The starting design is a 67-residue helical minibinder that lies against an EVE domain-containing protein from Pseudonocardia. All structures and binding outcomes here come from computational prediction, and none has been tested in an experiment.

Target sequence: MTSGRWVWTSRPGAEAELGIGERSWCCSPATRAGDVGVVYRSRERKDVSHLVAVRSDADLTGDRPACLVRVVARFPEPLPLARMRADPVLQLWPALRACFVQRCSPVPDAVWARLCELLPIDALDDE

Starting binder sequence: QSLMDELLEALRRYLRAVDENGGNENSPEVLRAFREFMRELNRVDALGLADEEVWDKLEEIYDEYLQ

Modelled complex:
Amino acid sequence: MTSGRWVWTSRPGAEAELGIGERSWCCSPATRAGDVGVVYRSRERKDVSHLVAVRSDADLTGDRPACLVRVVARFPEPLPLARMRADPVLQLWPALRACFVQRCSPVPDAVWARLCELLPIDALDDE
Amino acid sequence: QSLMDELLEALRRYLRAVDENGGNENSPEVLRAFREFMRELNRVDALGLADEEVWDKLEEIYDEYLQ
Repeated sequence: MTSGRWVWTSRPGAEAELGIGERSWCCSPATRAGDVGVVYRSRERKDVSHLVAVRSDADLTGDRPACLVRVVARFPEPLPLARMRADPVLQLWPALRACFVQRCSPVPDAVWARLCELLPIDALDDE
Repeated sequence: QSLMDELLEALRRYLRAVDENGGNENSPEVLRAFREFMRELNRVDALGLADEEVWDKLEEIYDEYLQ
């Protein structure tokens, strides 16, 4: 089984949630411990900025699915939206085409591979 | 402008549905509102109108629904 890959949308005023460490975030009900992800920062920033690691399966007992997420690192050079919209692979990313309006969305394998080419995900994800 | 107004209203309905469902983006009501939003967004995109100004307006609306 392959680990899931996700993007979380961080909204203005939520920068405290992006500090290094573990936090509980709403997530897809399919989220599992060992999954990985990135953070898109909306307005004012408009970039993919952080690498995260999922530390628990989605907990489905509350009003919404939630999991523990560790913010692993901030990318030294966050990837701007304008570059993603111009990229022939990333422009097809369903979450990007939906203007990142969902809090948590999947990252397809081809998109994740492209992100790994543009961001130091493998180097920073040294678990 | 009527097309833009419909898009922005569809986003507001989606965000309201998320809020009314406790943040659960997978509830049936939220999924229906998301599909309606995507339909309007695809119409704008198909006409070549989904530019940076549209992105800015959509993200402004996000600020109204923090949390």

The binder's first two helices gather hydrophobic side chains around the target's Ala98, Cys99 and Val101. The loop between them reaches target Pro29, Arg64, Gln102 and Arg103. The third helix sets Trp55 against target Leu81, Arg85 and Leu96, and pairs acidic side chains with target Arg43 and Lys46. Each trial makes substitutions in the binder, starting from the best design so far.

The first trial changes Asn26 to Phe, Asp45 to Glu and Lys57 to Glu. Asn26 touches target Pro29, Asp45 forms a salt bridge with target Arg97, and Lys57 has no lasting contact. The predicted binding outlook is positive, and all three substitutions are carried forward. Phe26 spreads over the target's Cys27, Ser28, Pro29 and Pro65, Glu45 keeps the bridge, and Glu57 stays clear of the interface. Binder Asn42 also gains a hydrogen bond to Arg97. Aromatic rings pack well against proline, making Phe26 a plausible but unproven source of the gain.

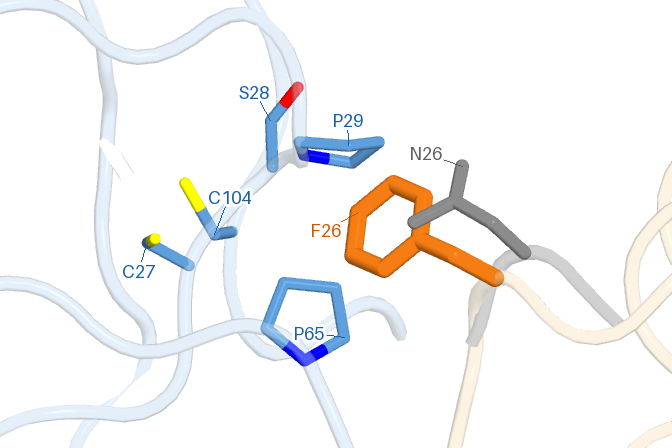
Asn26 to Phe beside target Cys27, Ser28, Pro29 and Pro65, with the old side chain gray, the new one orange and target residues blue. In every panel, a dashed line is a polar contact in that particular model; the description keeps to bonds found in a majority of the models.

The second trial changes Phe34 to Leu, Leu41 to Tyr and Trp55 to Glu. Phe34 rests on target Ala98 and Gln102, Leu41 on Arg97, and Trp55 on Leu81, Arg85, Leu96, Arg97 and Cys99. Predicted affinity is greatly diminished. The binder shifts, and Leu34 loses Ala98. Tyr41 and Glu55 both make polar contacts with Arg85, but Glu55 leaves the target's leucines, and a salt bridge probably cannot repay that lost burial.

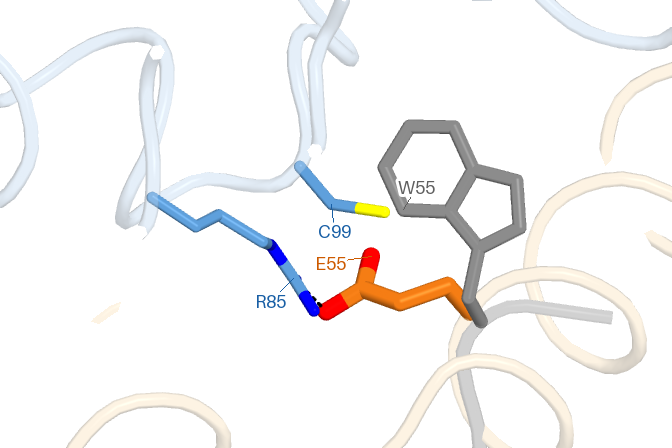
Trp55 to Glu near target Arg85 and Cys99, with the old binder laid onto the new pose.

The third trial changes Leu58 to Arg and Leu66 to Val. Leu58 lies against target Cys99, and Leu66 against Arg11 and Pro12. The pair leaves a weaker predicted binder. Arg58 keeps Cys99 and hydrogen-bonds to the backbone of target Arg97, while Val66 only grazes its partners. Valine's shorter reach may be the cost, as may an added positive charge near a basic surface.

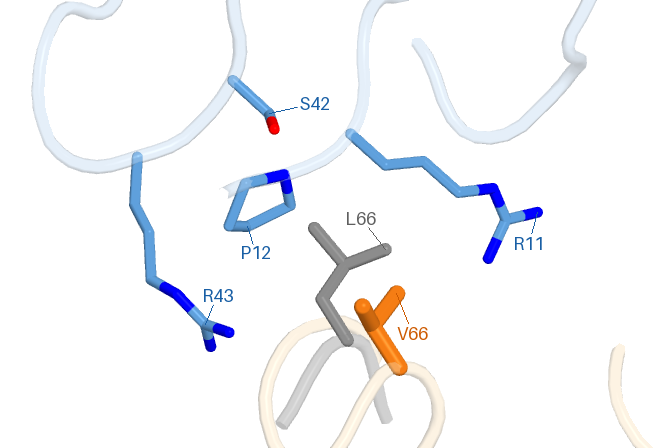
Leu66 to Val with target Arg11, Pro12, Ser42 and Arg43.

The fourth trial changes Leu41 to Val and Glu59 to Gln. Leu41 touches target Arg97, and Glu59 forms a salt bridge with target Lys46. Carrying both, the binder is expected to bind about as well as the best design so far, which is kept. Val41 nearly loses Arg97, Gln59 touches Lys46 without the charge pair, and binder Met38 settles onto target Ala98. Neither weakened contact appears essential.

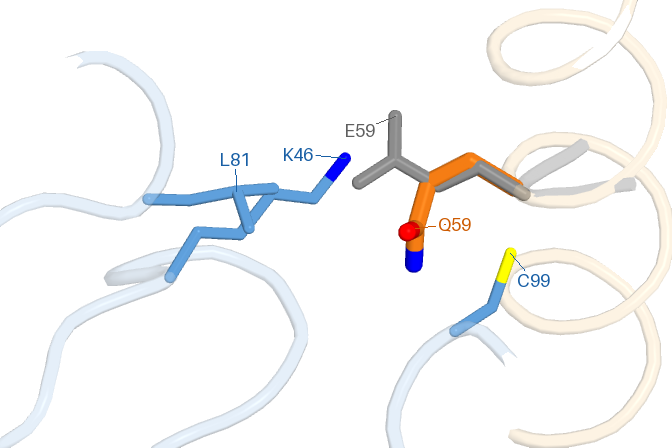
Glu59 to Gln with target Lys46, Leu81 and Cys99.

The fifth trial changes Leu41 to Pro and Asp63 to Phe. Leu41 meets target Arg97, while Asp63 touches Arg43 and pairs with Lys46. Against the best design so far, these substitutions sharply lower predicted affinity. The binder moves, Pro41 makes no stable contact, and Phe63 lies on target Ser10, Arg11, Pro12 and Ser42. Proline lacks the backbone NH that a helix needs and may distort the second helix, though the lost acid could also matter.

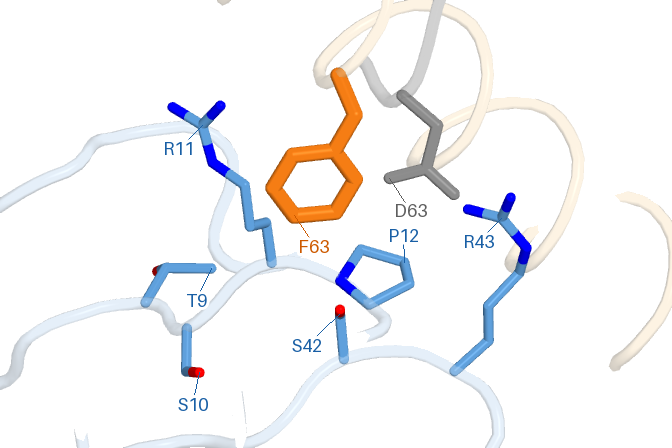
Asp63 to Phe with target Ser10, Arg11, Pro12 and Ser42, the old binder laid onto the new pose.

The sixth trial changes Tyr14 to Met and Phe26 back to Asn. Tyr14 sits on target Val101, and Phe26 covers Cys27, Ser28, Pro29 and Pro65. The predicted binding outlook is negative. Met14 scarcely reaches Val101, and Asn26 retains only Pro29. The result fits a benefit from broad aromatic surfaces, without showing which ring matters more.

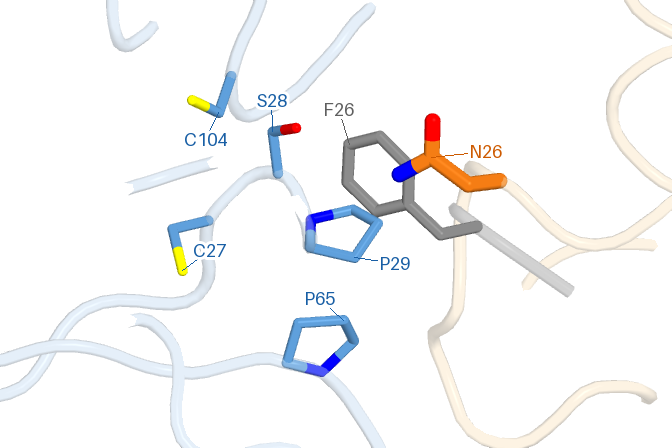
Phe26 to Asn with target Cys27, Ser28, Pro29 and Pro65.

The seventh trial changes Glu25 to Gln, Phe34 to Tyr and Leu66 to Pro. Glu25 lies along target Gln102 and Arg103, hydrogen-bonding to the latter's backbone. Phe34 touches target Ala98 and Gln102, and Leu66 touches Arg11 and Pro12. Modelled affinity is diminished. Gln25 preserves the old contacts, but Tyr34 loses Ala98 and Pro66 merely brushes Arg11, so poorer packing is a likely cause.

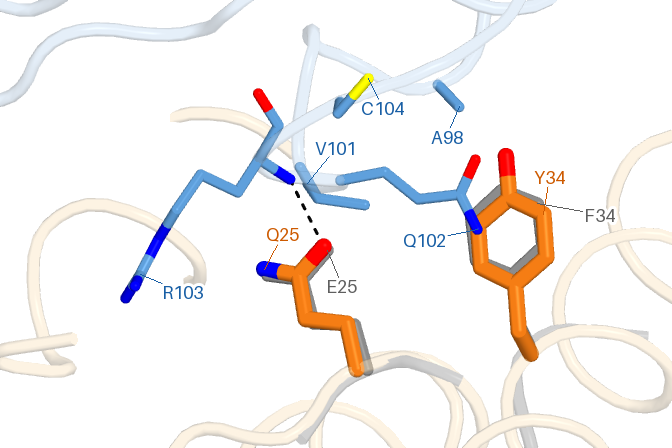
Glu25 to Gln and Phe34 to Tyr with target Ala98, Val101, Gln102 and Arg103.

The eighth trial changes Tyr14 to Trp and Leu41 to Ser. These residues touch target Val101 and Arg97, respectively. The substitutions leave a weaker binder in the prediction. Trp14 reaches both Val101 and Gln102, and Ser41 hydrogen-bonds to the Arg97 backbone, but binder Glu45 loses its salt bridge. Since valine was tolerated at position 41, serine may be too small or polar, or tryptophan too bulky at 14.

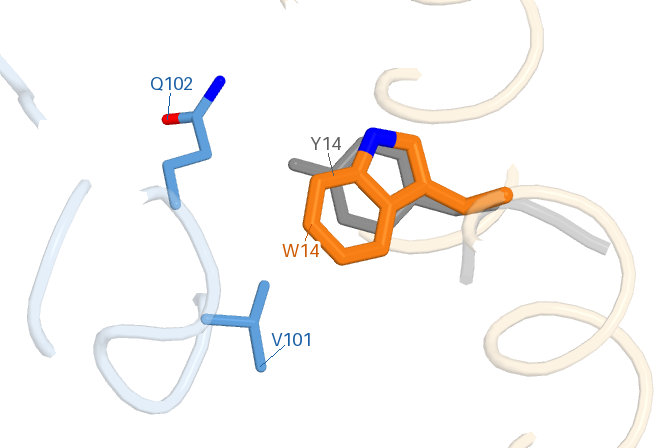
Tyr14 to Trp with target Val101 and Gln102.

The ninth trial changes Tyr14 to Gln and Met38 to Glu. Tyr14 rests on target Val101, while Met38 skims Pro94, Arg97 and Ala98. With both, the binder is expected to be far weaker than the best design so far. No reliable bound arrangement emerges, so contacts cannot explain the result. Polar replacements might disrupt the hydrophobic face or the packing between the binder's helices.

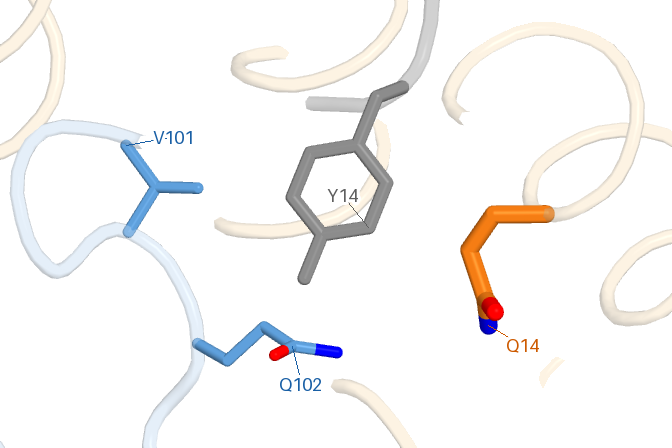
Tyr14 to Gln near target Val101 and Gln102, with the variant laid onto the earlier design's pose.

The tenth trial changes Glu59 to Asp and Leu66 to Lys. Glu59 pairs with target Lys46, and Leu66 covers Arg11 and Pro12. Relative to the best design so far, computed affinity falls. Asp59 keeps the salt bridge, whereas Lys66 loses Pro12 and hardly meets Arg11. Like charges may repel there, although weakened packing is what lysine shares with valine and proline at this position.

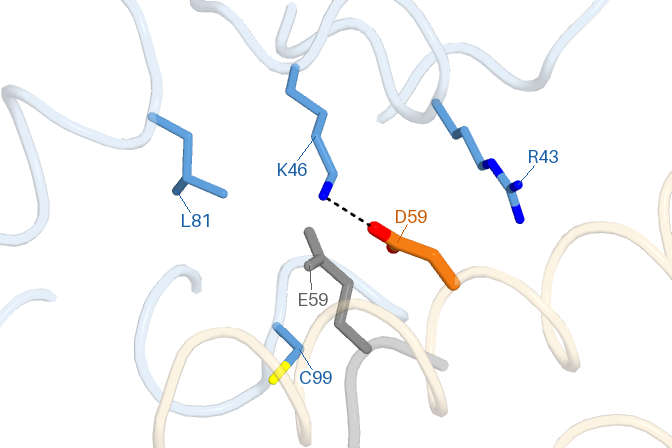
Glu59 to Asp with target Arg43, Lys46, Leu81 and Cys99.

The eleventh trial changes Phe37 to Gln and Asn42 to Val. Phe37 contacts target Ala98, and Asn42 hydrogen-bonds to Arg97. The predicted binding outlook is strongly negative. The variant cannot be placed on the target with confidence, so any reason is tentative. Glutamine removes a ring that may support both fold and interface, and valine's side chain cannot hydrogen-bond.

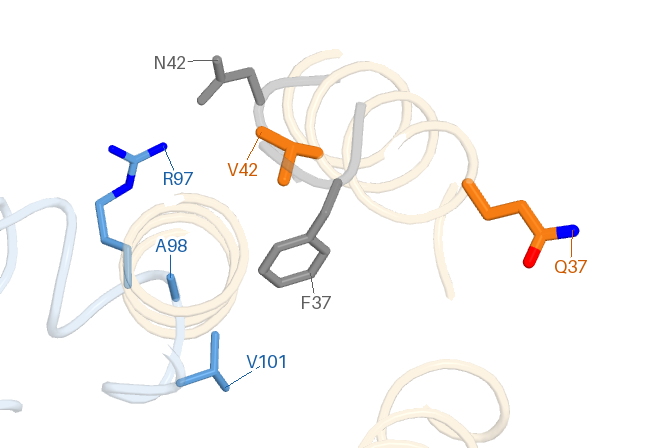
Phe37 to Gln and Asn42 to Val near target Arg97, Ala98 and Val101, with the variant laid onto the earlier design's pose.

The twelfth trial changes Leu15 to Phe and Trp55 to Phe. Leu15 has no persistent target contact, while Trp55 meets target Leu81, Arg85, Leu96, Arg97 and Cys99. Predicted affinity improves, and both substitutions join the best design so far. Phe15 reaches target Val101, Phe55 keeps the old partners except Arg97, and binder Glu25 gains a salt bridge to target Arg11. Fuller burial of Val101 may help, as may a better fit of the smaller ring at 55.

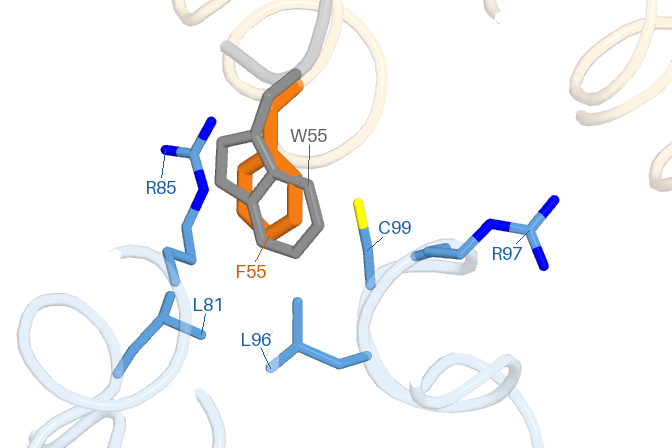
Trp55 to Phe with target Leu81, Arg85, Leu96, Arg97 and Cys99.

The thirteenth trial changes Asn24 to Gln, Glu59 to Tyr and Gln67 to Asp. Asn24 touches target Arg64, Glu59 pairs with Lys46 and touches Cys99, and Gln67 grazes Arg43. The result is a weaker predicted binder. Asp67 gains a salt bridge to Arg43, but Gln24 slips from Arg64. Tyr59 trades Lys46 for target Leu81, which binder Phe55 loses, suggesting that the rings compete for space.

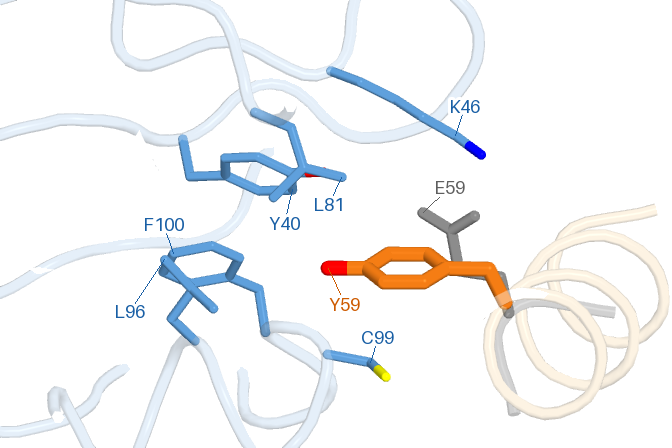
Glu59 to Tyr with target Lys46, Leu81, Leu96 and Cys99.

The fourteenth trial changes Gly22 to Tyr, Phe26 to His and Gln67 to Glu. Gly22 and Gln67 lightly touch target Arg64 and Arg43, respectively, while Phe26 covers Cys27, Ser28 and Pro29. So altered, the binder is expected to be much weaker than the best design so far. Tyr22 meets target Asp63, Glu67 finds no regular partner, and His26 holds only Pro29, as asparagine did. Reduced coverage probably contributes, and replacing glycine may strain the loop.

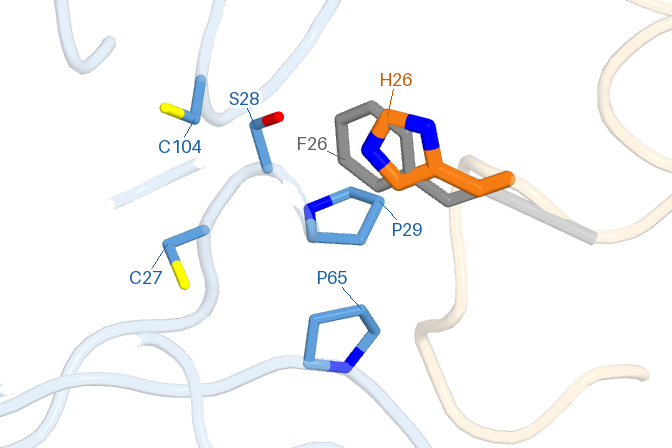
Phe26 to His with target Cys27, Ser28, Pro29 and Pro65.

The fifteenth trial changes Asn42 to His and Phe55 to Leu. Asn42 hydrogen-bonds to target Arg97, and Phe55 lies among Leu81, Arg85, Leu96 and Cys99. Compared with the best design so far, modelled affinity drops steeply. His42 loses the hydrogen bond, and Leu55 retains only Arg85. Hydrophobicity alone seems insufficient at 55, where only the aromatic residues have reached the target's leucines.

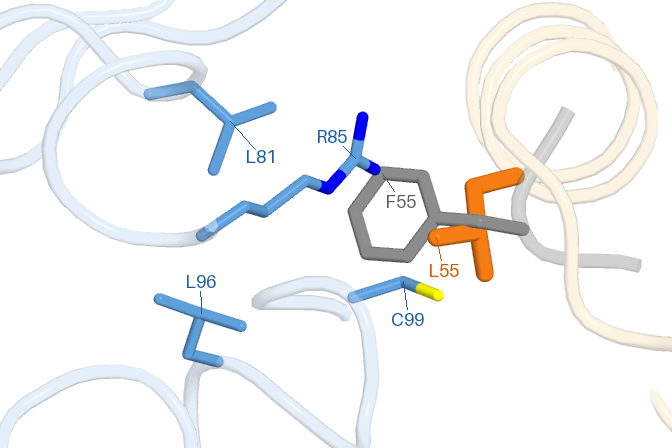
Phe55 to Leu with target Leu81, Arg85, Leu96 and Cys99.

The sixteenth trial changes Glu25 to Leu, Phe34 to Tyr and Glu59 to Asp. Glu25 engages target Arg11, Gln102 and Arg103, Phe34 touches Ala98 and Gln102, and Glu59 meets Lys46 and Cys99. The predicted binding outlook is very poor. Tyr34 again loses Ala98, and Asp59 keeps only its salt bridge. Leu25 still touches Arg103 but can make neither the backbone hydrogen bond nor the bridge to Arg11, probably a substantial loss.

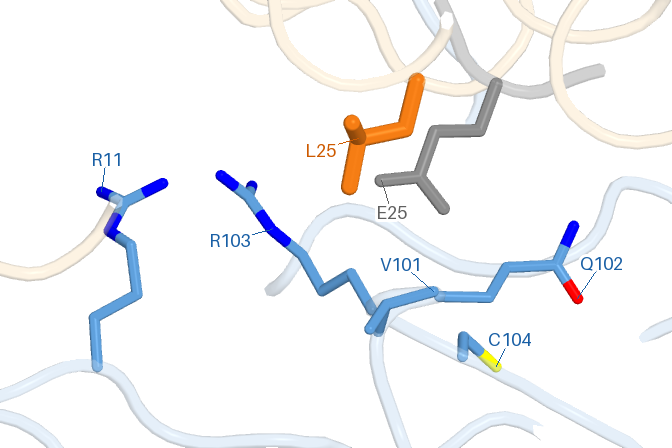
Glu25 to Leu with target Arg11, Gln102 and Arg103.

The seventeenth trial changes Glu25 to Ala and Asp63 to Ser. Glu25 links target Arg11, Gln102 and Arg103, and the binder's Asp63 rests against target Arg43. Computed affinity is greatly diminished. Ala25 has no sustained contact, Ser63 only skims target Pro12, and binder Phe15 leaves Val101. Removing these acids from an arginine-rich surface probably costs both specific contacts and general attraction.

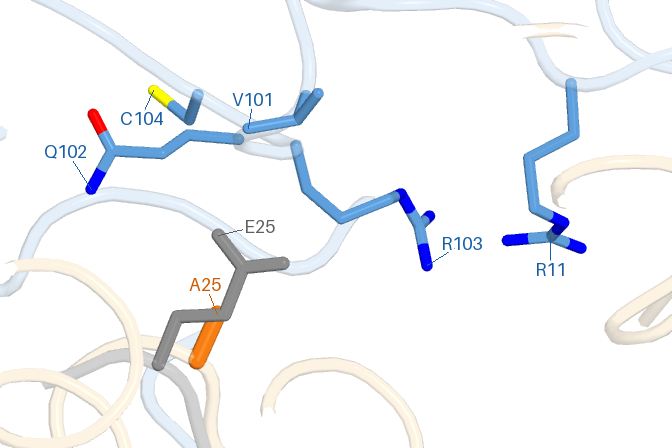
Glu25 to Ala with target Arg11, Gln102 and Arg103.

The best design overall comes from the twelfth trial and carries Leu15 to Phe, Asn26 to Phe, Asp45 to Glu, Trp55 to Phe and Lys57 to Glu. It has a confidently modelled interface and is predicted to bind far better than the start.

Final binder sequence: QSLMDELLEALRRYFRAVDENGGNEFSPEVLRAFREFMRELNRVEALGLADEEVFDELEEIYDEYLQ

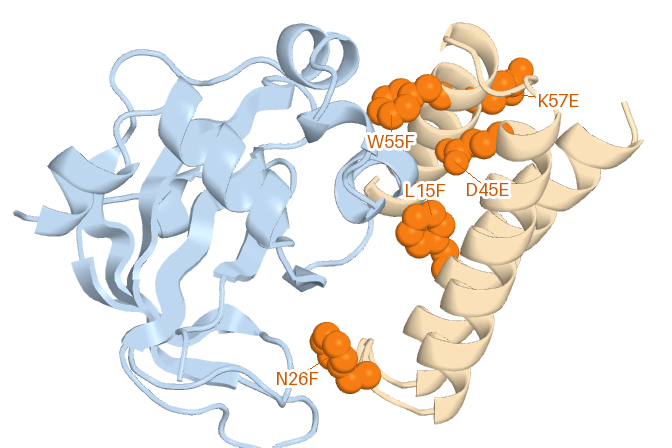
The final complex, with the target pale blue, the binder pale orange and side chains that differ from the start as orange spheres.

The predictions favor hydrophobic packing bordered by acidic and polar contacts, though substitutions came in groups and each position's role is inferred. The binder's Leu11, Tyr14, Phe15 and Tyr62 surround target Val101, while Phe34 and Phe37 cover Ala98. Position 26 does best with phenylalanine over target Cys27 to Pro29, and position 55 with an aromatic ring against Leu81, Leu96 and Cys99. Leucine suits position 58 beside Cys99 and position 66 beside Arg11 and Pro12.

Among the binder's polar residues, the predictions favor Glu25 for target Arg11 and the Arg103 backbone, Asn42 and Glu45 for Arg97, and Asp63 near Arg43. Valine at 41 and glutamine at 59 are tolerated together. The changes to avoid are replacing the interface rings with small or polar side chains, placing proline in the helices, adding positive charge near the target's arginines, and giving up hydrophobic packing to gain a salt bridge or hydrogen bond.